The target is an Hsp20/alpha crystallin family protein from Strongyloidea.

Target sequence: MSTIEVTTESKVWDWPLQSNEGVVKVINTNDKFEVGLDAQFFSPKEIEVKVCGQDLLIHCRHESRADELGTIAREVHRAYKLPLDVDVTSVKSHLTNRGVLNITASKKK

Starting minibinder sequence: MRRRRRRFDGYNAYYYEFDLGDGNYLYIFFYYDERNRRYIDIDLYYFSRVSYREVERTGRRILRRR

Predicted starting complex, target first:
């Protein structure tokens, strides 16, 4: 099991950005693997990314806070069964200013 | 999209199955965890179609890891 550091590009977390609730991007080519998660409700401290075997595990959790849906707490678990041609040691994660958690990995040679 | 109610984690969860195209599948459990007073959203992505038993087993495994 490996914990992956969540890096950021920018100083100001722009919370909450209203990205679409729709399908998150998945790119799986011969050269790269890339996925995006809508993490708009979570700050970087509230996001944990781990690799365990061929599983990419994303855990987002925040405690109760007031928002337009009331005082609520959220917990999101997302798992990808990584394709066998993914180099699991190359996994990196990055949270954008728009609240998208982008995760990339290289393919095995 | 298929939508059902399924017993999961001691609750009657909403359960969704999506065929995203190109061999990509998404399975979701969504429910309110009254014990911990939070909404739980479990999203499981597979690069092949899998059985409900496999999806449910993976979901349970993820919860045990938290």
């Amino acid at each position: 099991m490996s914990t992956i550091e969540v890096t950021t590009e920018s100083k100001v977390w722009d919370w909450p950005l209203q990205s679409n609730e729709g399908v998150v991007k998945v790119i799986n080519t011969n050269d790269k693997f890339e996925v995006g998660l809508d993490a708009q409700f979570f700050s970087p401290k509230e996001i944990e990314v781990k690799v365990c075997g061929q599983d990419l595990l994303i855990h987002c959790r925040h405690e109760s806070r007031a928002d337009e849906l009331g005082t609520i707490a959220r917990e999101v678990h997302r798992a990808y069964k990584l394709p066998l041609d993914v180099d699991v040691t190359s996994v990196k994660s990055h949270l954008t200013n728009r609240g998208v958690l982008n995760i990339t990995a290289s393919k095995k040679k | 999209m298929r939508r059902r109610r399924r017993r999961f984690d001691g609750y009657n969860a909403y359960y969704y199955e999506f065929d995203l195209g190109d061999g990509n599948y998404l399975y979701i459990f969504f429910y309110y965890d009254e014990r911990n007073r939070r909404y739980i959203d479990i999203d499981l992505y597979y690069f092949s179609r899998v059985s409900y038993r496999e999806v449910e087993r993976t979901g349970r495994r993820i919860l045990r890891r938290r």

All structures and effects on binding described here come from computational prediction, not from laboratory measurement.

Is a binder with Arg38→Thr, Asp41→Met, Leu44→Gln and Phe47→Tyr something I'd regret ordering?

Prediction: Probably; binding gets worse, so the starting sequence remains the working design. On the binder's fourth strand, Thr38 cannot replace the arginine's salt bridges to target Glu63 and Glu75. In the following loop, Tyr47 loses the phenylalanine's contacts with target Val26 and Phe33. The binder also shifts, and either loss could contribute.

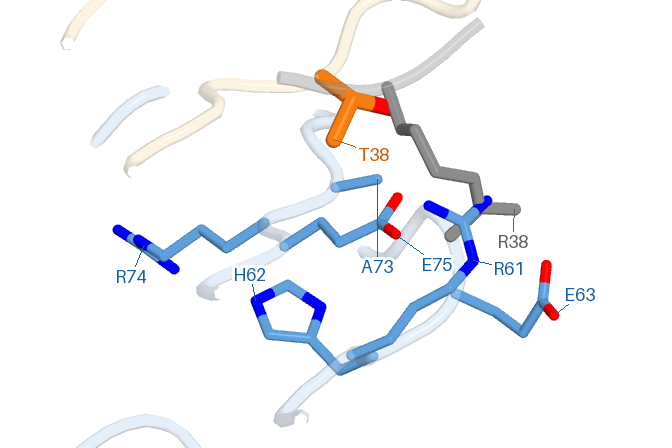
Arg38→Thr near target Glu63 and Glu75, with the old side chain gray, the new one orange and target residues blue. These views use one predicted model apiece and draw its polar contacts as dashes; a bond that most other predictions lack is treated as absent in the text.

Does the candidate with Asp41→Glu, Tyr45→Asn and Val55→Ala gain or lose affinity?

Prediction: It loses a great deal, and no reliable complex emerges. Binder Asp41 and Tyr45 normally form backbone hydrogen bonds along the target strand from Glu75 to Lys81, while helix residue Val55 makes no lasting target contact. The responsible edit is unclear.

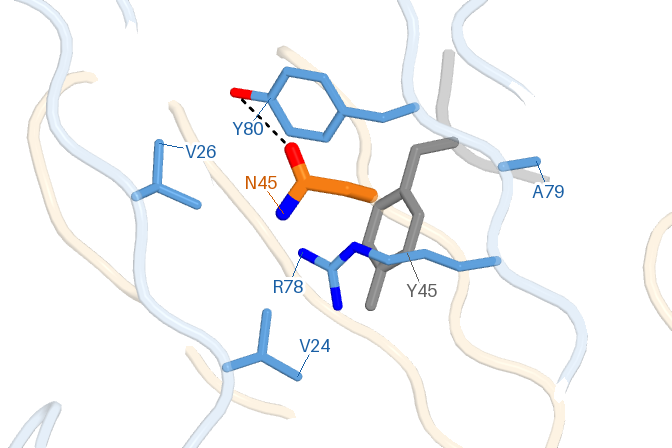
Tyr45→Asn beside target Arg78, Ala79 and Tyr80.

In what direction, if any, would Tyr39→Ile and Ile40→Asn move binding?

Prediction: Sharply downward, leaving the binder's placement uncertain. In the working design, these strand positions rest against target Ile72 and Glu75, respectively. Asparagine favors strands less than isoleucine does, which may weaken the pairing.

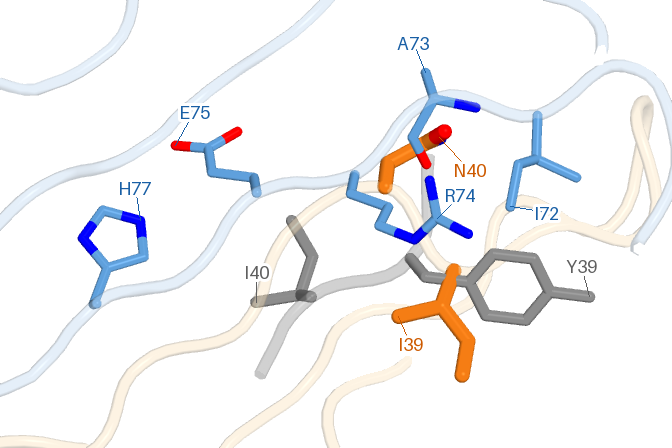
Tyr39→Ile and Ile40→Asn overlaid on the earlier pose, near target Ile72 and Glu75.

Good or bad for binding: Leu44→Tyr with Arg61→Phe?

Prediction: Very bad, with no convincing bound arrangement. Phenylalanine cannot keep the binder helix's salt bridge to target Asp55, and tyrosine may be too bulky where binder Leu44 grazes target Ala79.

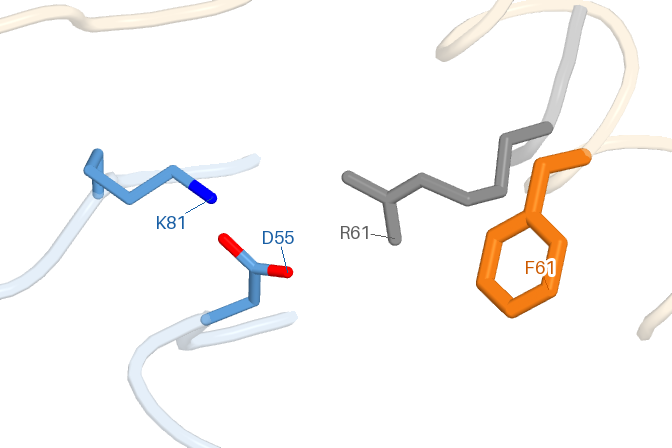
Arg61→Phe near target Asp55 and Lys81.

Are Ile40→Val, Asp41→Glu, Tyr45→Asn and Thr58→Trp together expected to enhance or reduce affinity?

Prediction: They should enhance it, and this becomes the working design. Helix residue Thr58 only brushes target Lys81, whereas tryptophan lies against target Asp55, Ala79, Tyr80 and Lys81 and hydrogen-bonds to Asp55. Binder Glu41 and Asn45 preserve the backbone pairing, while Val40 makes only light contact. Since Glu41 and Asn45 also appear in an earlier losing candidate, the large ring is a plausible, though unisolated, source of the gain.

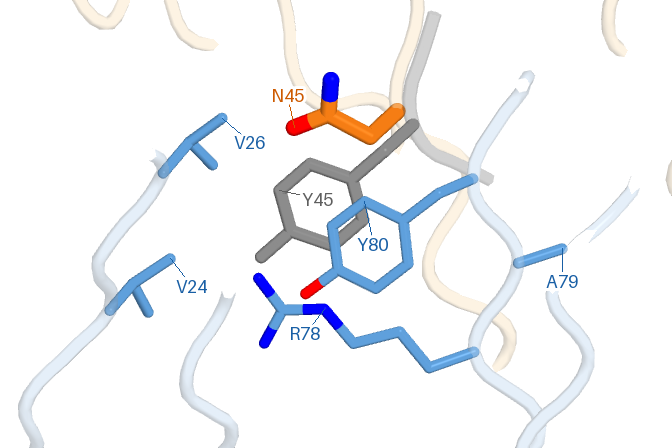
Tyr45→Asn with target Arg78, Ala79 and Tyr80.

How does binding shift, if at all, with Asn24→Leu, Phe30→Leu and Leu44→Val?

Prediction: It shifts far downward, and docking becomes unreliable. Beforehand, third-strand Asn24 meets target Val26, while binder Phe30 and Leu44 skim target Pro16 and Ala79. Such modest contacts do not explain the drop.

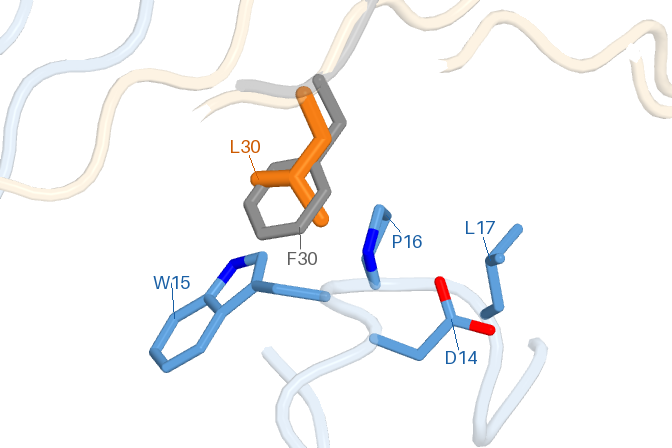
Phe30→Leu near target Trp15 and Pro16.

Would I regret ordering Tyr39→Glu, Glu41→Leu, Ile42→Val and Phe47→Tyr?

Prediction: Probably; binding gets much worse, with no dependable pose. Three edits alter the pairing strand where it meets target Ile72, Val76 and His77. The fourth adds a hydroxyl that may suit the nonpolar patch of target Val26, Phe33 and Pro83 poorly.

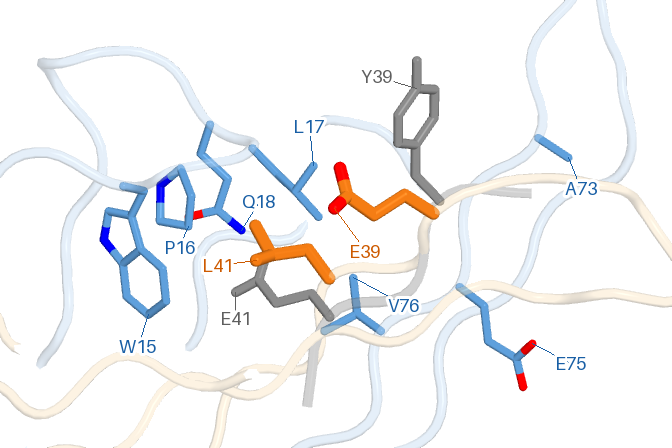
Glu41→Leu and Tyr39→Glu overlaid on the earlier pose, near target Trp15, Ala73 and Val76.

Does the Val40→Asn and Leu44→Arg candidate gain or lose affinity?

Prediction: It loses heavily and cannot be placed with confidence. Both original residues touch the target only lightly, so making them polar may instead disturb the packing that supports the binder's pairing strand.

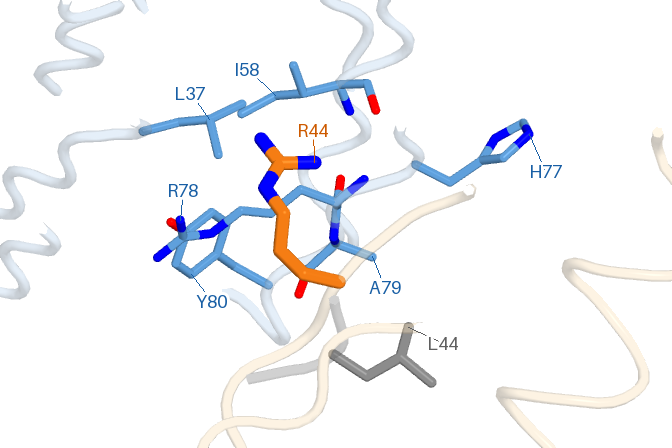
Leu44→Arg overlaid on the earlier pose, near target His77, Arg78 and Ala79.

Which way, if any, would Asn24→Met and Phe30→Thr move binding?

Prediction: Steeply downward. Binder Met24 still meets target Val26, but Thr30 gives up a faint contact with target Pro16. Elsewhere, binder Asn45 loses its backbone hydrogen bond to target Lys81, and binder Phe47 and Trp58 stop packing against target Phe33 and Asp55, respectively. The third strand may therefore help position the rest of the interface.

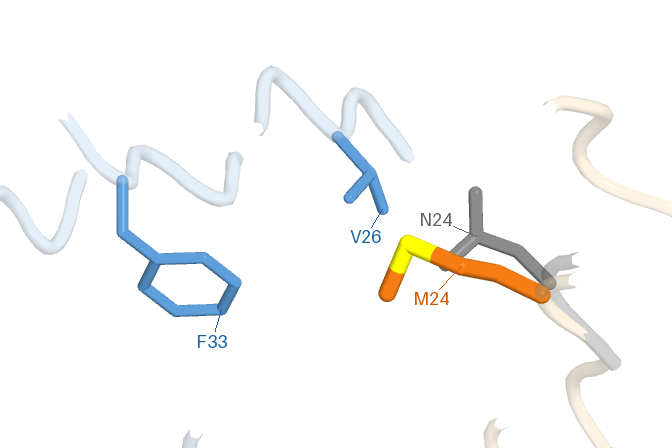
Asn24→Met near target Val26 and Phe33.

Good or bad for binding: Ile28→Val, Glu41→Asp, Ile42→Leu and Arg65→Pro?

Prediction: Very bad; no trustworthy complex forms. The edits shorten side chains beside target Pro16 and Trp15, reshape the one against target His77, and put proline in the binder's helix. Poorer packing and a distorted helix end are both possible causes.

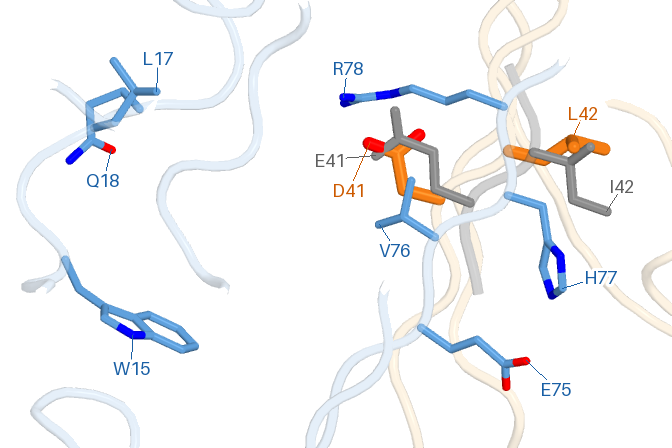
Glu41→Asp and Ile42→Leu near target Trp15, Val76 and His77.

Is Asn24→Leu with Tyr31→Phe expected to be affinity-enhancing or affinity-reducing?

Prediction: Enhancing, and both edits join the working design. Binder Leu24 keeps the contact with target Val26, while Phe31, like the tyrosine, has no steady target partner. Binder Asn45 gains a hydrogen bond to the backbone of target Ala79, although Glu41 leaves target Val76. Leucine may match the nonpolar valine better, but it also appears in an earlier losing candidate, so it guarantees nothing.

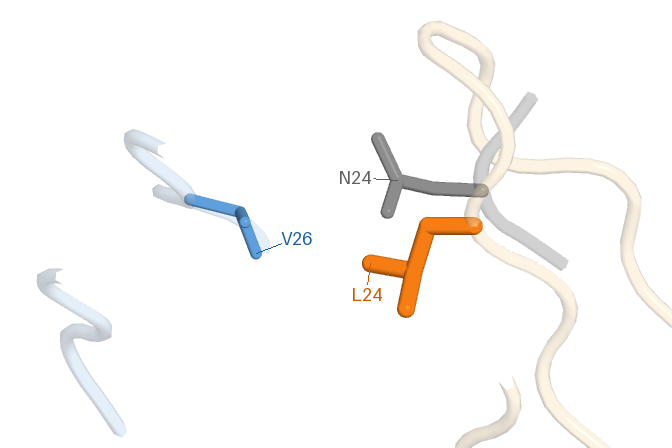
Asn24→Leu beside target Val26.

Can you tell me how binding shifts with Phe8→Leu, Asp9→Leu and Asn36→Tyr?

Prediction: It falls sharply, and the pose becomes uncertain. None of these first-strand and loop positions steadily touches the target in the working design, so interface contacts offer no explanation.

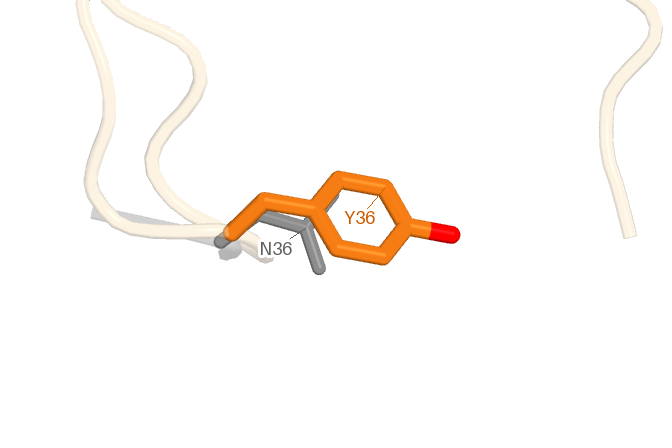
Asn36→Tyr overlaid on the earlier pose, with no target residue near enough to draw.

Is Leu20→Phe with Ile42→Thr something I'd regret ordering?

Prediction: Probably; binding is far weaker, without a credible docked structure. Second-strand Leu20 normally contacts target Val24, and binder Ile42 lies against target His77. The ring may fit awkwardly, or the smaller, polar threonine may cover the histidine less well.

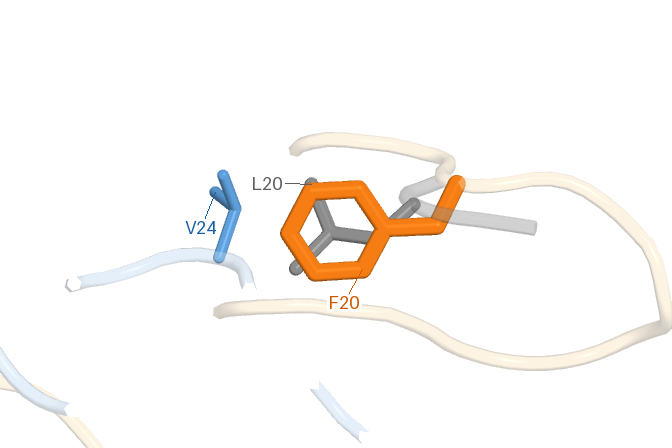
Leu20→Phe overlaid on the earlier pose, beside target Val24.

Does the candidate with Leu24→Met, Glu41→Arg and Trp58→Lys gain or lose affinity?

Prediction: It loses a lot. The binder shifts, and although Met24 still reaches target Val26, Lys58 only grazes the surface that tryptophan covers. Binder Arg41 also brings positive charge close to target Arg78. Lost packing and repulsion may both matter.

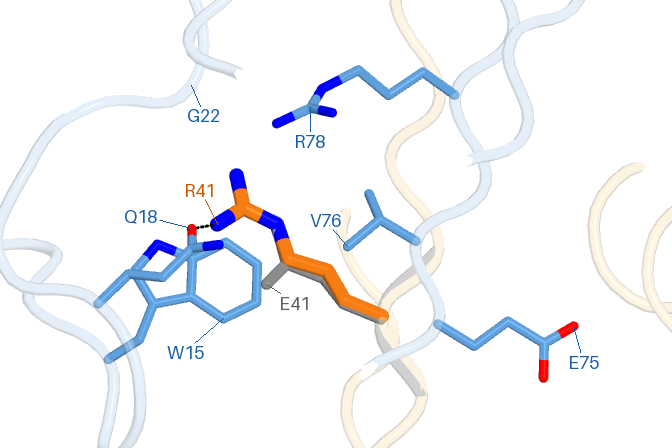
Glu41→Arg near target Val76 and Arg78, with the old binder overlaid on the new pose.

In what direction, if any, would Leu20→Glu, Ser48→Arg and Arg65→Ala move binding?

Prediction: Upward, and all three edits enter the working design. Binder position 20 trades nonpolar contact with target Val24 for a salt bridge to target Lys25. Neither loop residue Arg48 nor helix residue Ala65 steadily touches the target, making the new charge pair the most direct explanation, though it is not tested alone.

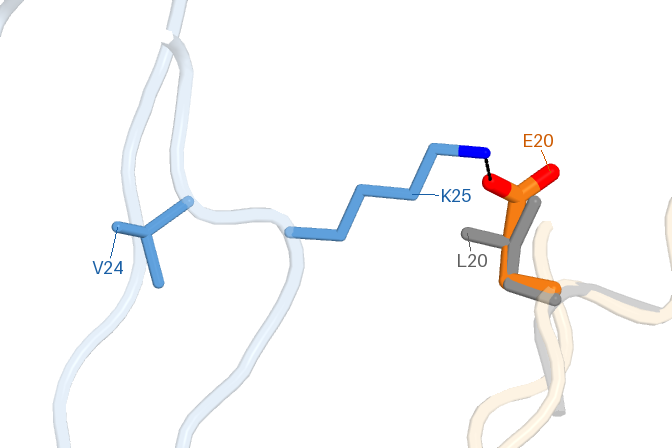
Leu20→Glu beside target Val24 and Lys25.

Good or bad for binding: Asn36→Arg, Glu41→Asp and Trp58→Thr?

Prediction: Very bad. Binder Asp41 keeps the backbone pairing and Arg36 brushes target Glu75, but Thr58 retains none of the tryptophan's contacts. The salt bridge to target Lys25 also disappears, and one gained between binder Arg61 and target Asp55 apparently cannot compensate.

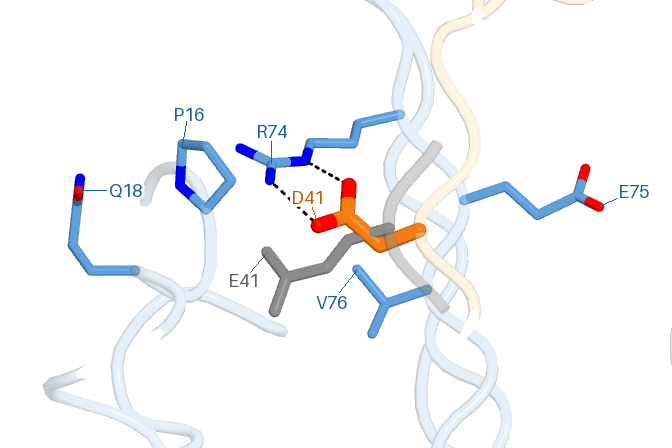
Glu41→Asp near target Glu75 and Val76.

Should Glu41→Asp with Trp58→Arg enhance or reduce affinity?

Prediction: It should reduce it greatly. Binder Arg58 forms a salt bridge with target Asp55, but sits near the like charge of target Lys81 and lacks the ring's broad packing. The bridge to target Lys25 is lost again. This patch seems to prefer coverage to charge, though binder Asp41, while still paired, may share the blame.

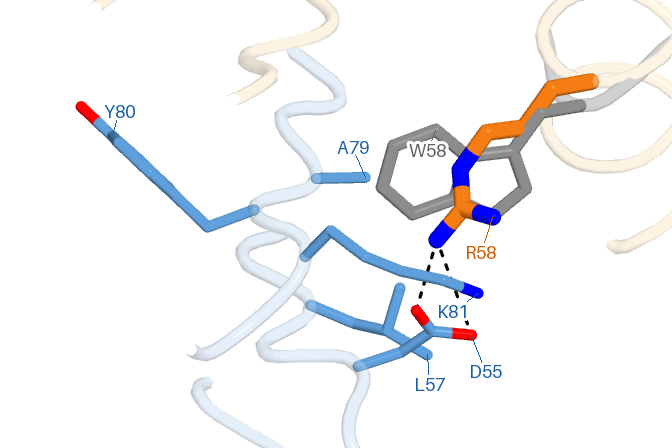
Trp58→Arg near target Asp55, Ala79, Tyr80 and Lys81.

How does binding shift, if at all, with Glu41→Tyr, Asp43→Gln and Leu44→Lys?

Prediction: It shifts far downward. The strand pairing slips by two residues: binder position 41 now bonds to target Ala73 and Glu75, and position 43 to target Glu75 and His77, with Lys44 against that histidine. Neutral Gln43 replaces the salt bridge to target Arg78 with a hydrogen bond, perhaps removing an anchor for the original alignment.

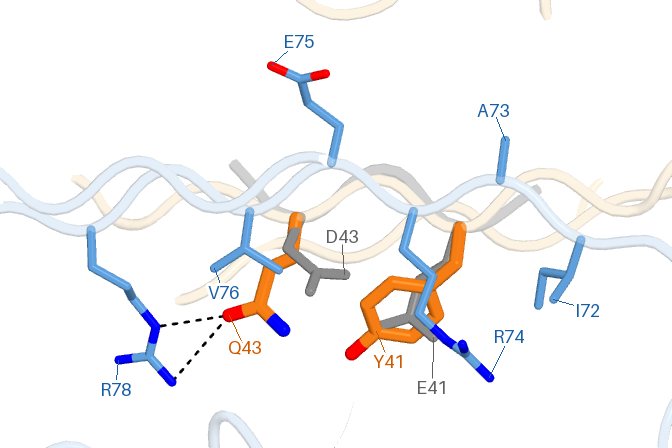
Asp43→Gln and Glu41→Tyr near target Ala73, Glu75 and Arg78, with the old binder overlaid on the new pose.

The best design overall carries Leu20→Glu, Asn24→Leu, Tyr31→Phe, Ile40→Val, Asp41→Glu, Tyr45→Asn, Ser48→Arg, Thr58→Trp and Arg65→Ala. It is predicted to bind far better than the start, with a confidently modelled interface.

Final sequence: MRRRRRRFDGYNAYYYEFDEGDGLYLYIFFFYDERNRRYVEIDLNYFRRVSYREVERWGRRILRAR

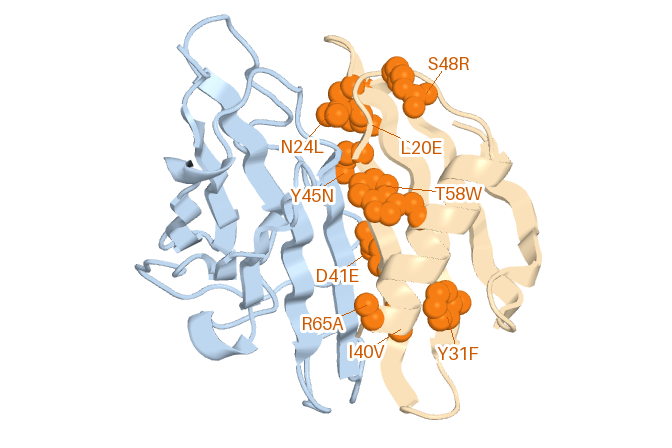
The final complex, with the target pale blue, the binder pale orange and side chains that differ from the start as orange spheres.

The predictions favor a binder strand whose positions 39, 41, 43 and 45 pair, backbone to backbone, with target Ala73 through Lys81. Complementary charges accompany it: binder Arg38 with target Glu63 and Glu75, binder Arg66 with target Glu75, binder Asp43 with target Arg78, and binder Glu20 with target Lys25. They also favor a broad aromatic side chain at binder position 58, spanning target Asp55 and Ala79 through Lys81. Nonpolar contacts complete the interface, with binder Ile42 against target His77, and binder Leu24 and Phe47 around target Val26.

Because edits always come in groups, the cautions are inferences. The predictions disfavor candidates that replace binder Phe30, Tyr39, Ile42, Leu44 or Trp58, put asparagine at 40 or tyrosine at 47, or bring positive charge next to target Arg78. Even residues with little target contact appear worth preserving when they may hold the pairing strand in place.